Designing an antibody Fv against SgrAlc control protein

The target is SgrAlc control protein from Pseudomonadota: MGPTSNFGPVIRSLRQRQRWSQERLAELANLNRTYVGEIERGDVVPSLLTAHKLAVALQTPLSVLIARCEHRATACGSGKPAGN

The starting Fv, numbered sequentially along VH and along VL: VH: QVQLVQSGAEVKKPGSSVKVSCKASGGTLSRHVVGWVRQAPGQGLEWVGSVTPIFDTINYARKFQGRVTITADKSSNIAYMELTSLRFEDTAVYYCARDGGYDDPYDISDDEFGIGVWGQGTTVTVSS VL: QSALTQPPSASGSPGQSVTISCTGTYNNIGGYDYISWYQQHAGKVPKLMIFEVSERPSGVPDRFSGSKSGNTASLTVSGLQAEDEADYYCSSIDDDEEIDVFGGGTKLTVL

In silico complex, binder last:
């Protein structure tokens, strides 16, 4: 699935924007740190519940997380990459 | 478009304190990383610390820990950096800067996560 | 001392390409995607040219590009122009401090 394959990278980007470690995000989301690492690398596909926990921790609506995943998947012809 | 306006230049004696303000207009600070960067005369850029107001995430560069306090007032849309126990080597231009993201979390089309919005700088001179 | 190493200077003639390197470790370059490049003309505030390794902010010409390989990030300026003469700084996150760190800067001279 295109949007789900981008979930890990989107979470990593939002976490790194906050200068948080994976441990910090795991604590905020009430998740295991190793599991957060697996999610970010794309080693596992998180449940909807887990995705919601991450959304709450990042204070980003789950709908927006999914939209970011879809935006990343459709770089051509719509979403605007940096530069213009 | 967001603009950051900083307080005016200051001349301080060694051992004193300075508090620089950074007010956002045309946008807000609350959901954004707000950083403080300094540049001594003829020198490179140096990160002092940051705050993300909505998370109360505050980070200080190790060099400044114990001497710097970074705060943000979400209601007035102002961030502050206070540096104490000033030394001659603290003479620098101090910048506040914010990431380029939009205030509306639902507007992701041009979300630019880099630190792209810079204040004009505040010159702090430490002299006896 | 900067945790990110840049050459102190670089130069090129108009129309040529110049690449500026920024070398760190796995913990601040290799394993991190939050890497930025800033341009600073004398007496001016820094301007963000690249973020997240290779993304250009709106208004930055496409002749500025970023990349990374291993623990080295690179800024490439193609079609070099006189106005590109400036100081360039890379930036990433210091894993131990959870804060941005700057490279020492590179003075780019257009010959």
């Amino acid at each position: 699935m295109g949007p789900t394959s981008n979930f890990g990278p989107v979470i990593r980007s939002l976490r790194q924007r906050q200068r948080w470690s994976q441990e910090r995000l795991a604590e905020l989301a009430n998740l295991n740190r190793t599991y957060v690492g697996e999610i970010e690398r794309g080693d596992v596909v998180p449940s909807l519940l887990t995705a919601h926990k991450l959304a709450v921790a990042l204070q980003t609506p789950l709908s927006v997380l999914i939209a970011r995943c879809e935006h990343r998947a459709t770089a051509c012809g719509s979403g605007k990459p940096a530069g213009n | 478009q967001v603009q950051l306006v900083q307080s005016g230049a200051e001349v301080k004696k060694p051992g004193s304190s300075v508090k620089v303000s950074c007010k956002a207009s045309g946008g807000t600070l609350s959901r954004h990383v707000v950083g403080w960067v300094r540049q001594a005369p003829g020198q490179g850029l140096e990160w002092v610390g940051s705050v993300t107001p909505i998370f109360d995430t505050i980070n200080y560069a190790r060099k400044f820990q114990g001497r710097v306090t970074i705060t943000a007032d979400k209601s007035s849309n102002i961030a502050y950096m206070e540096l104490t126990s000033l030394r001659f080597e603290d003479t620098a231009v101090y910048y506040c800067a914010r990431d380029g993201g939009y205030d509306d979390p639902y507007d992701i089309s041009d979300d630019e996560f880099g630190i792209g919005v810079w204040g004009q700088g505040t010159t702090v001179t430490v002299s006896s | 001392q900067s945790a990110l190493t840049q050459p102190p200077s670089a130069s090129g003639s108009p129309g040529q390409s110049v690449t500026i390197s920024c070398t760190g470790t796995y913990n601040n370059i290799g394993g991190y995607d939050y890497i930025s490049w800033y341009q600073q003309h004398a007496g001016k505030v820094p301007k963000l040219m690249i973020f997240e390794v290779s993304e250009r902010p709106s208004g930055v010409p496409d002749r500025f590009s970023g990349s990374k390989s291993g623990n080295t990030a690179s800024l490439t300026v193609s079609g070099l122009q006189a106005e590109d003469e400036a100081d360039y700084y890379c930036s990433s996150i210091d894993d131990d401090e959870e804060i941005d760190v700057f490279g020492g800067g590179t003075k780019l001279t257009v010959l």

All structures and outcomes here come from computational prediction, not measurement.

1. Problem: Is the binder improved by changing VH isoleucine 108 to tyrosine, VH serine 109 to glycine, VL tyrosine 32 to arginine and VL arginine 56 to tyrosine? Solution: It appears not; predicted binding hardly changes. The pose shifts, and VH Tyr108 keeps target Ala67 but trades Arg68 and His71 for Val64. VL Arg32 still meets target Gln16 but sits near the like-charged Arg15, while VL Tyr56 reaches target Lys80. Gains and losses may cancel, and the start remains the working design.

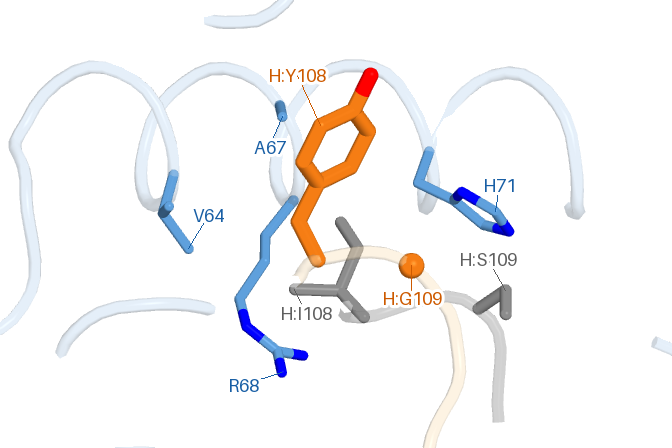
VH isoleucine 108 to tyrosine and serine 109 to glycine near target Val64, Ala67, Arg68 and His71, with old side chains gray, new ones orange and target residues blue. These views use one predicted model apiece and draw its polar contacts as dashes; the description keeps to bonds found in a majority of the models.

2. Problem: Is it worth changing VH aspartate 99 to arginine, VH tyrosine 106 to glycine, VH aspartate 111 to alanine and VL aspartate 33 to tyrosine? Solution: Probably not; binding is predicted to fall sharply. No reliable pose emerges. VH Asp99 and Asp111 had formed salt bridges with target Arg17 and Arg68, so stripping acids from this arginine-rich surface is a plausible cause, though no single substitution can be blamed.

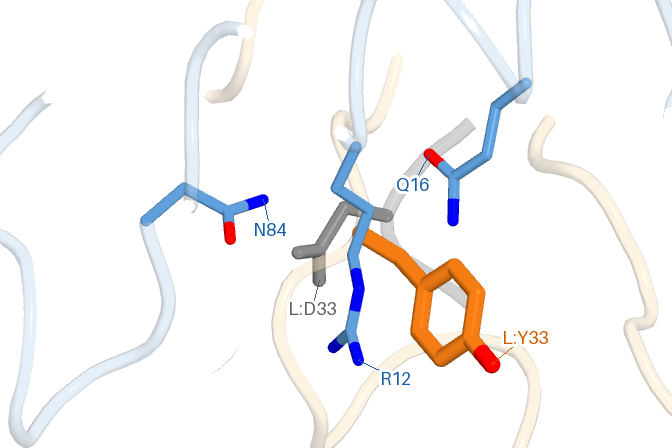
VL aspartate 33 to tyrosine, with target Arg12, Gln16 and Asn84.

3. Problem: Does VH tyrosine 106 to threonine improve recognition of the target? Solution: No; predicted recognition is about the same. The smaller side chain keeps target Val64 but loses Pro61, and new contacts elsewhere, including a salt bridge from VL Asp95 to target Arg15, may compensate. Tyrosine stays, though its ring seems dispensable.

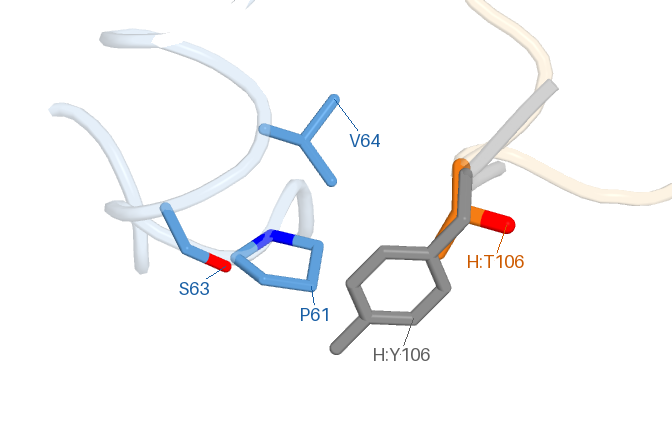
VH tyrosine 106 to threonine, with target Pro61, Ser63 and Val64.

4. Problem: What is the net effect of VH tyrosine 106 to phenylalanine, VH aspartate 111 to tyrosine, VL glutamate 55 to arginine and VL aspartate 100 to glycine? Solution: A net loss in predicted binding. VH Tyr111 rests against target Arg68 without the former salt bridge, and VL Gly100 gives up the one to target Arg19. VL Arg55 puts positive charge near target Arg72, while VH Phe106 holds only target Pro61. Poorer charge matching probably contributes, and the set is dropped.

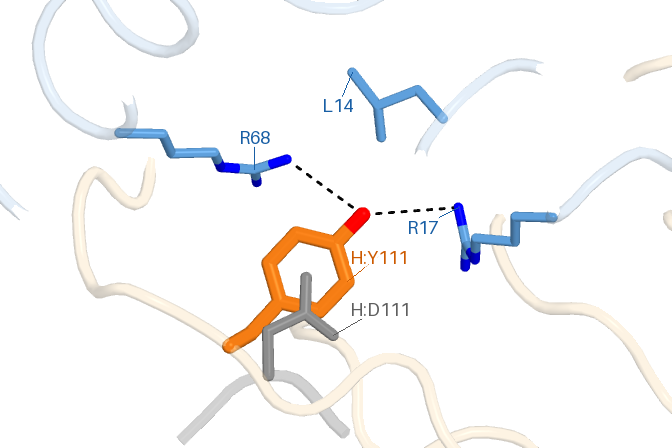
VH aspartate 111 to tyrosine, with target Leu14, Arg17 and Arg68.

5. Problem: Will the variant with VH aspartate 99 to isoleucine bind worse? Solution: Yes, worse, by prediction. Its pose is uncertain, so new contacts cannot be read. Isoleucine cannot replace the salt bridge to target Arg17, and this lone substitution suggests that the acid in CDR-H3 matters.

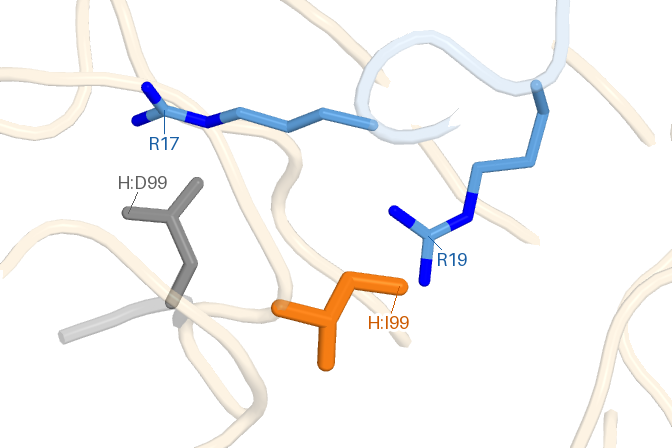
VH aspartate 99 to isoleucine, laid onto the earlier design's pose, with target Arg17 and Arg19.

6. Problem: Is the binder improved by VL glutamate 55 to tyrosine? Solution: It appears not; predicted binding holds level. The CDR-L2 glutamate has no lasting target contact, and tyrosine reaches Gly77 in the target's tail. That touch seems to add little and is not kept.

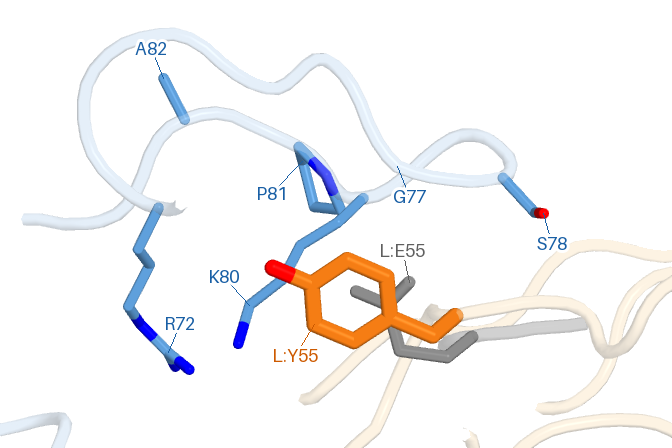
VL glutamate 55 to tyrosine, with target Arg72, Gly77, Ser78, Lys80, Pro81 and Ala82.

7. Problem: Is VL serine 58 to glycine worth making? Solution: Not for binding; no change is expected. Neither residue steadily touches the target, which probably explains the indifference. The working design is still the start.

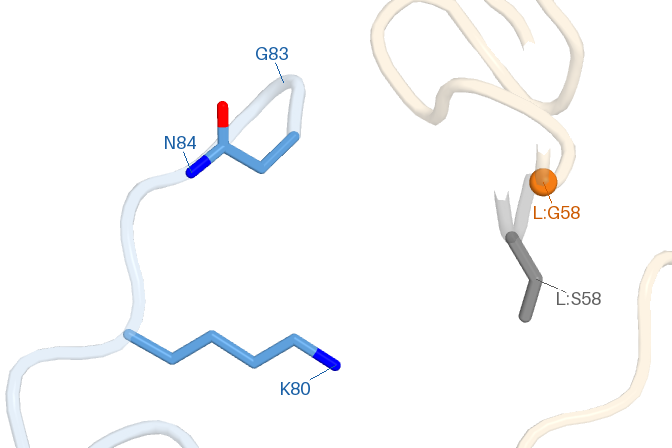
VL serine 58 to glycine, with target Lys80, Gly83 and Asn84.

8. Problem: Does VL tyrosine 32 to tryptophan improve recognition? Solution: Yes, predicted recognition improves. In CDR-L1, tyrosine lies against target Gln16, whereas tryptophan covers Arg19 as well. Its broader ring plausibly suits these long, flat-ended side chains. VL Gly31 gains a backbone hydrogen bond to target Gln16, although VL Glu98 loses its packing against Arg19. Trp32 enters the working design.

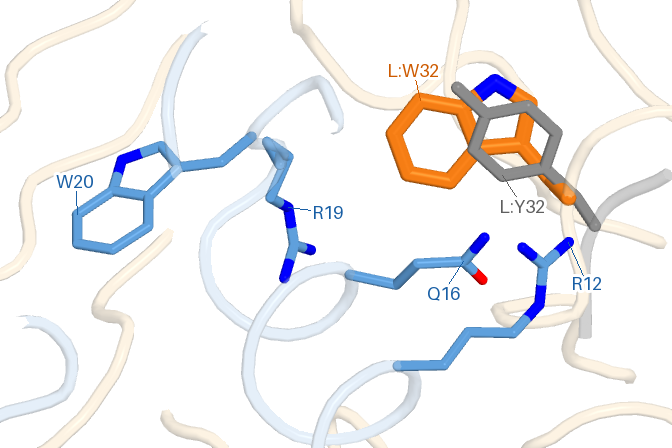
VL tyrosine 32 to tryptophan, with target Arg12, Gln16, Arg19 and Trp20.

9. Problem: What is the net effect of VH phenylalanine 55 to isoleucine, VH threonine 57 to phenylalanine, VH glycine 100 to leucine and VL tyrosine 34 to phenylalanine? Solution: No net effect is predicted. VH Ile55 loses target Gln18 and Leu58, perhaps offset by VH Phe57 settling against target Trp20 and Arg24. VL Phe34 keeps its packing but lacks the hydroxyl that bonded to target Arg19, and VH Leu100 makes no steady contact. None is carried forward.

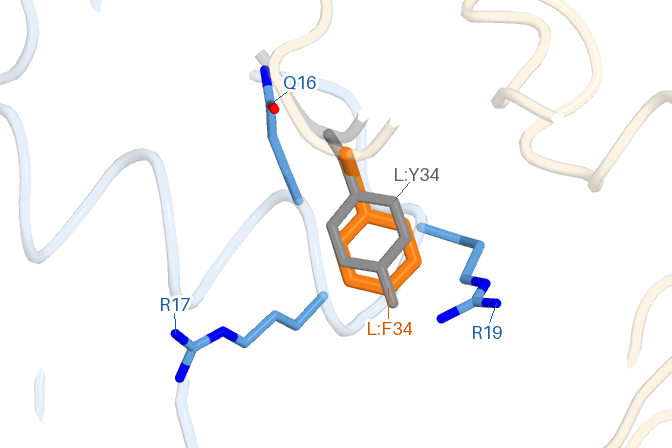
VL tyrosine 34 to phenylalanine, with target Gln16, Arg17 and Arg19.

10. Problem: Will the variant with VL glutamate 98 to tyrosine bind worse? Solution: No, it is predicted to bind better. This CDR-L3 glutamate only grazes target Arg19 and Arg24, whereas tyrosine lies along the loop of Arg19, Trp20 and Ser21. An acid without a salt bridge apparently offers less than a well-seated ring. Tyr98 joins the working design.

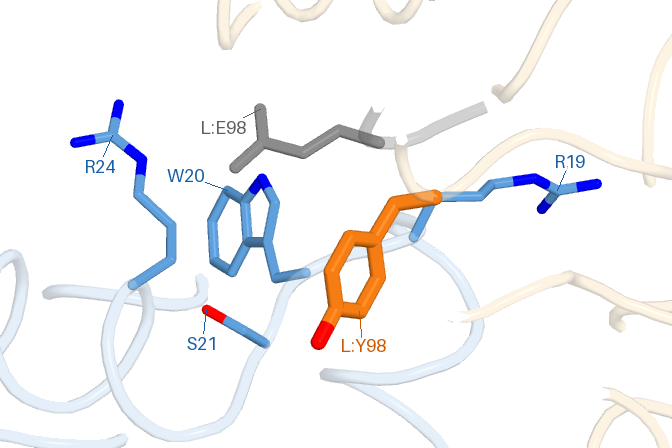
VL glutamate 98 to tyrosine, with target Arg19, Trp20, Ser21 and Arg24.

11. Problem: Is the binder improved by VH proline 105 to isoleucine, VH isoleucine 115 to methionine, VL isoleucine 35 to valine and VL serine 54 to asparagine? Solution: It appears so; predicted binding rises. VH residue 105 still meets target Pro61, VH residue 115 still just brushes target Arg19, and neither VL position makes steady contact. Elsewhere, VH His32 gains a hydrogen bond to target Arg17 while other contacts come and go. The contacts offer no clear explanation, but all four substitutions are kept.

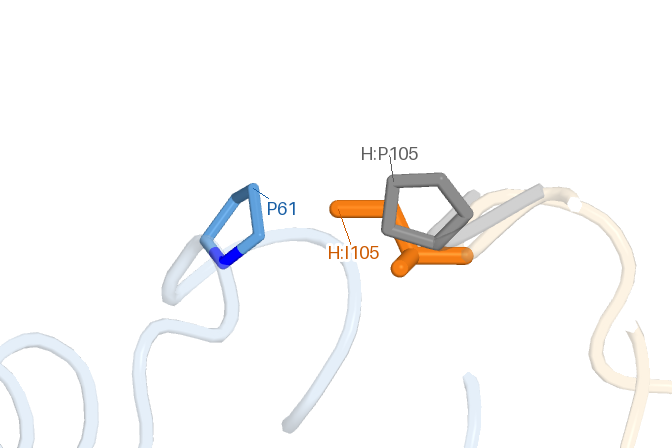
VH proline 105 to isoleucine, with the old binder laid onto the new pose, beside target Pro61.

12. Problem: Is it worth changing VH phenylalanine 55 to isoleucine, VH aspartate 110 to glutamate, VH aspartate 111 to glutamine and VL asparagine 54 to tyrosine? Solution: Probably not; binding is predicted to fall. VH Gln111 touches target Arg68 but cannot form the salt bridge, and VH Ile55 loses target Leu58. VH Glu110 has no steady contact, while VL Tyr54 reaches target Lys80. Ile55 was tolerated among other changes in round 9, so suspicion leans toward the lost charge. The set is dropped.

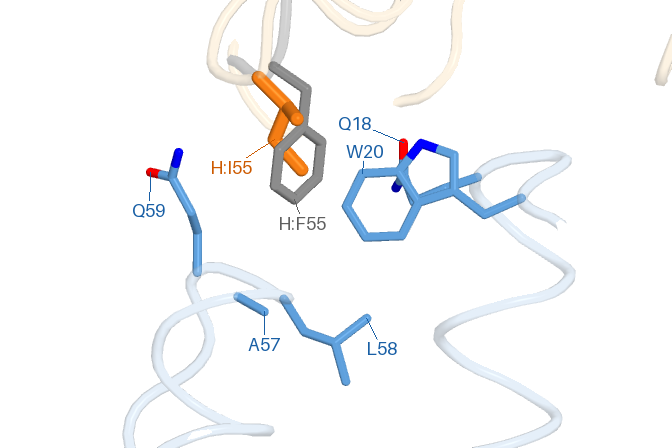
VH phenylalanine 55 to isoleucine, with target Gln18, Trp20, Ala57, Leu58 and Gln59.

13. Problem: Does VH isoleucine 108 to proline improve recognition? Solution: No, predicted recognition worsens greatly. Isoleucine spans Ala67, Arg68 and His71 on a target helix, but proline retains only His71. The pose shifts, and VH Arg31 and His32 lose their hydrogen bonds to target Arg17. Since tyrosine was tolerated here in round 1, proline's short reach and constrained backbone are likely culprits.

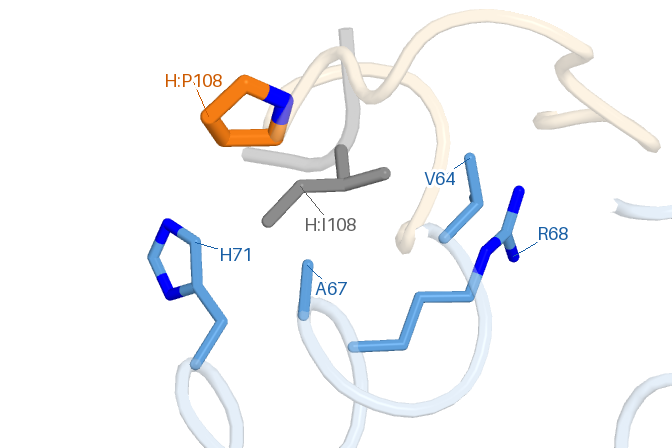
VH isoleucine 108 to proline, with target Val64, Ala67, Arg68 and His71.

14. Problem: What is the net effect of VH histidine 32 to phenylalanine? Solution: Essentially none is predicted. Packing against target Arg17 replaces the hydrogen bond to it, and VH Arg31 loses its bonds to target Arg17 and Gln59. Either ring seems acceptable, and histidine stays.

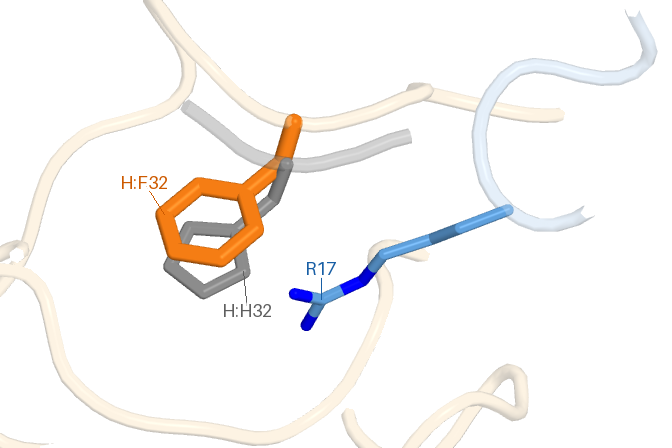
VH histidine 32 to phenylalanine, with target Arg17.

15. Problem: Will the variant returning VH isoleucine 105 to proline bind worse? Solution: No, about equally, by prediction. Both residues rest on target Pro61. The bond from VH His32 to target Arg17 disappears, suggesting that neither it nor Ile105 is essential to the gain in round 11. The working design is unchanged.

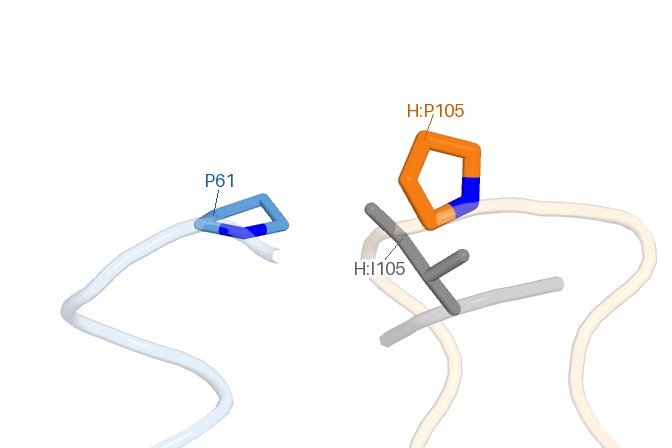
VH isoleucine 105 to proline, with target Pro61.

The best design comes from round 11 and is predicted to bind far better than the start, with a confidently modelled interface. It carries VH Ile105 and Met115 and VL Trp32, Val35, Asn54 and Tyr98: VH: QVQLVQSGAEVKKPGSSVKVSCKASGGTLSRHVVGWVRQAPGQGLEWVGSVTPIFDTINYARKFQGRVTITADKSSNIAYMELTSLRFEDTAVYYCARDGGYDDIYDISDDEFGMGVWGQGTTVTVSS VL: QSALTQPPSASGSPGQSVTISCTGTYNNIGGWDYVSWYQQHAGKVPKLMIFEVNERPSGVPDRFSGSKSGNTASLTVSGLQAEDEADYYCSSIDDDEYIDVFGGGTKLTVL

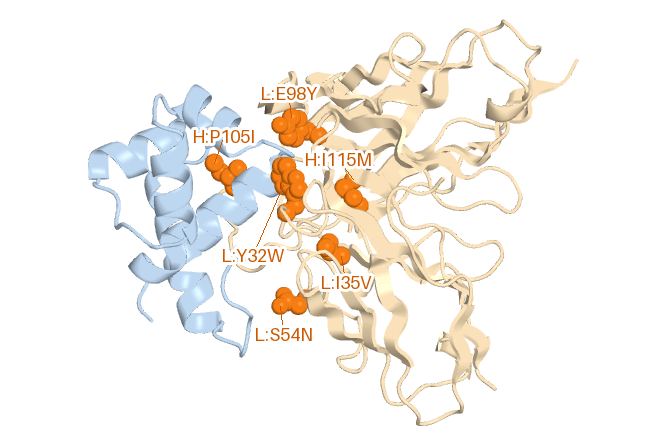
The final complex, with the target pale blue, the binder pale orange and side chains that differ from the start as orange spheres.

The predictions favor acids paired with this target's arginines: VH Asp99 with Arg17, VH Asp111 with Arg68 and VL Asp100 with Arg19. Only Asp99 is tested alone, but every variant removing any of them fares worse.

They also favor broad aromatic side chains around target Gln16 to Ser21, with the clearest gains from VL Trp32 and Tyr98 alongside the existing Tyr34. VH Ile108 supplies hydrophobic packing along the helix at target Ala67 to His71, and VH Phe55 covers target Trp20 and Leu58, though it may be replaceable. VH positions 32, 105 and 106 allow some variety.

The changes to avoid are proline at VH 108, loss of the paired acids and, more tentatively, added positive charge beside target arginines. Reaching from CDR-L2 toward the target's tail brings no predicted benefit.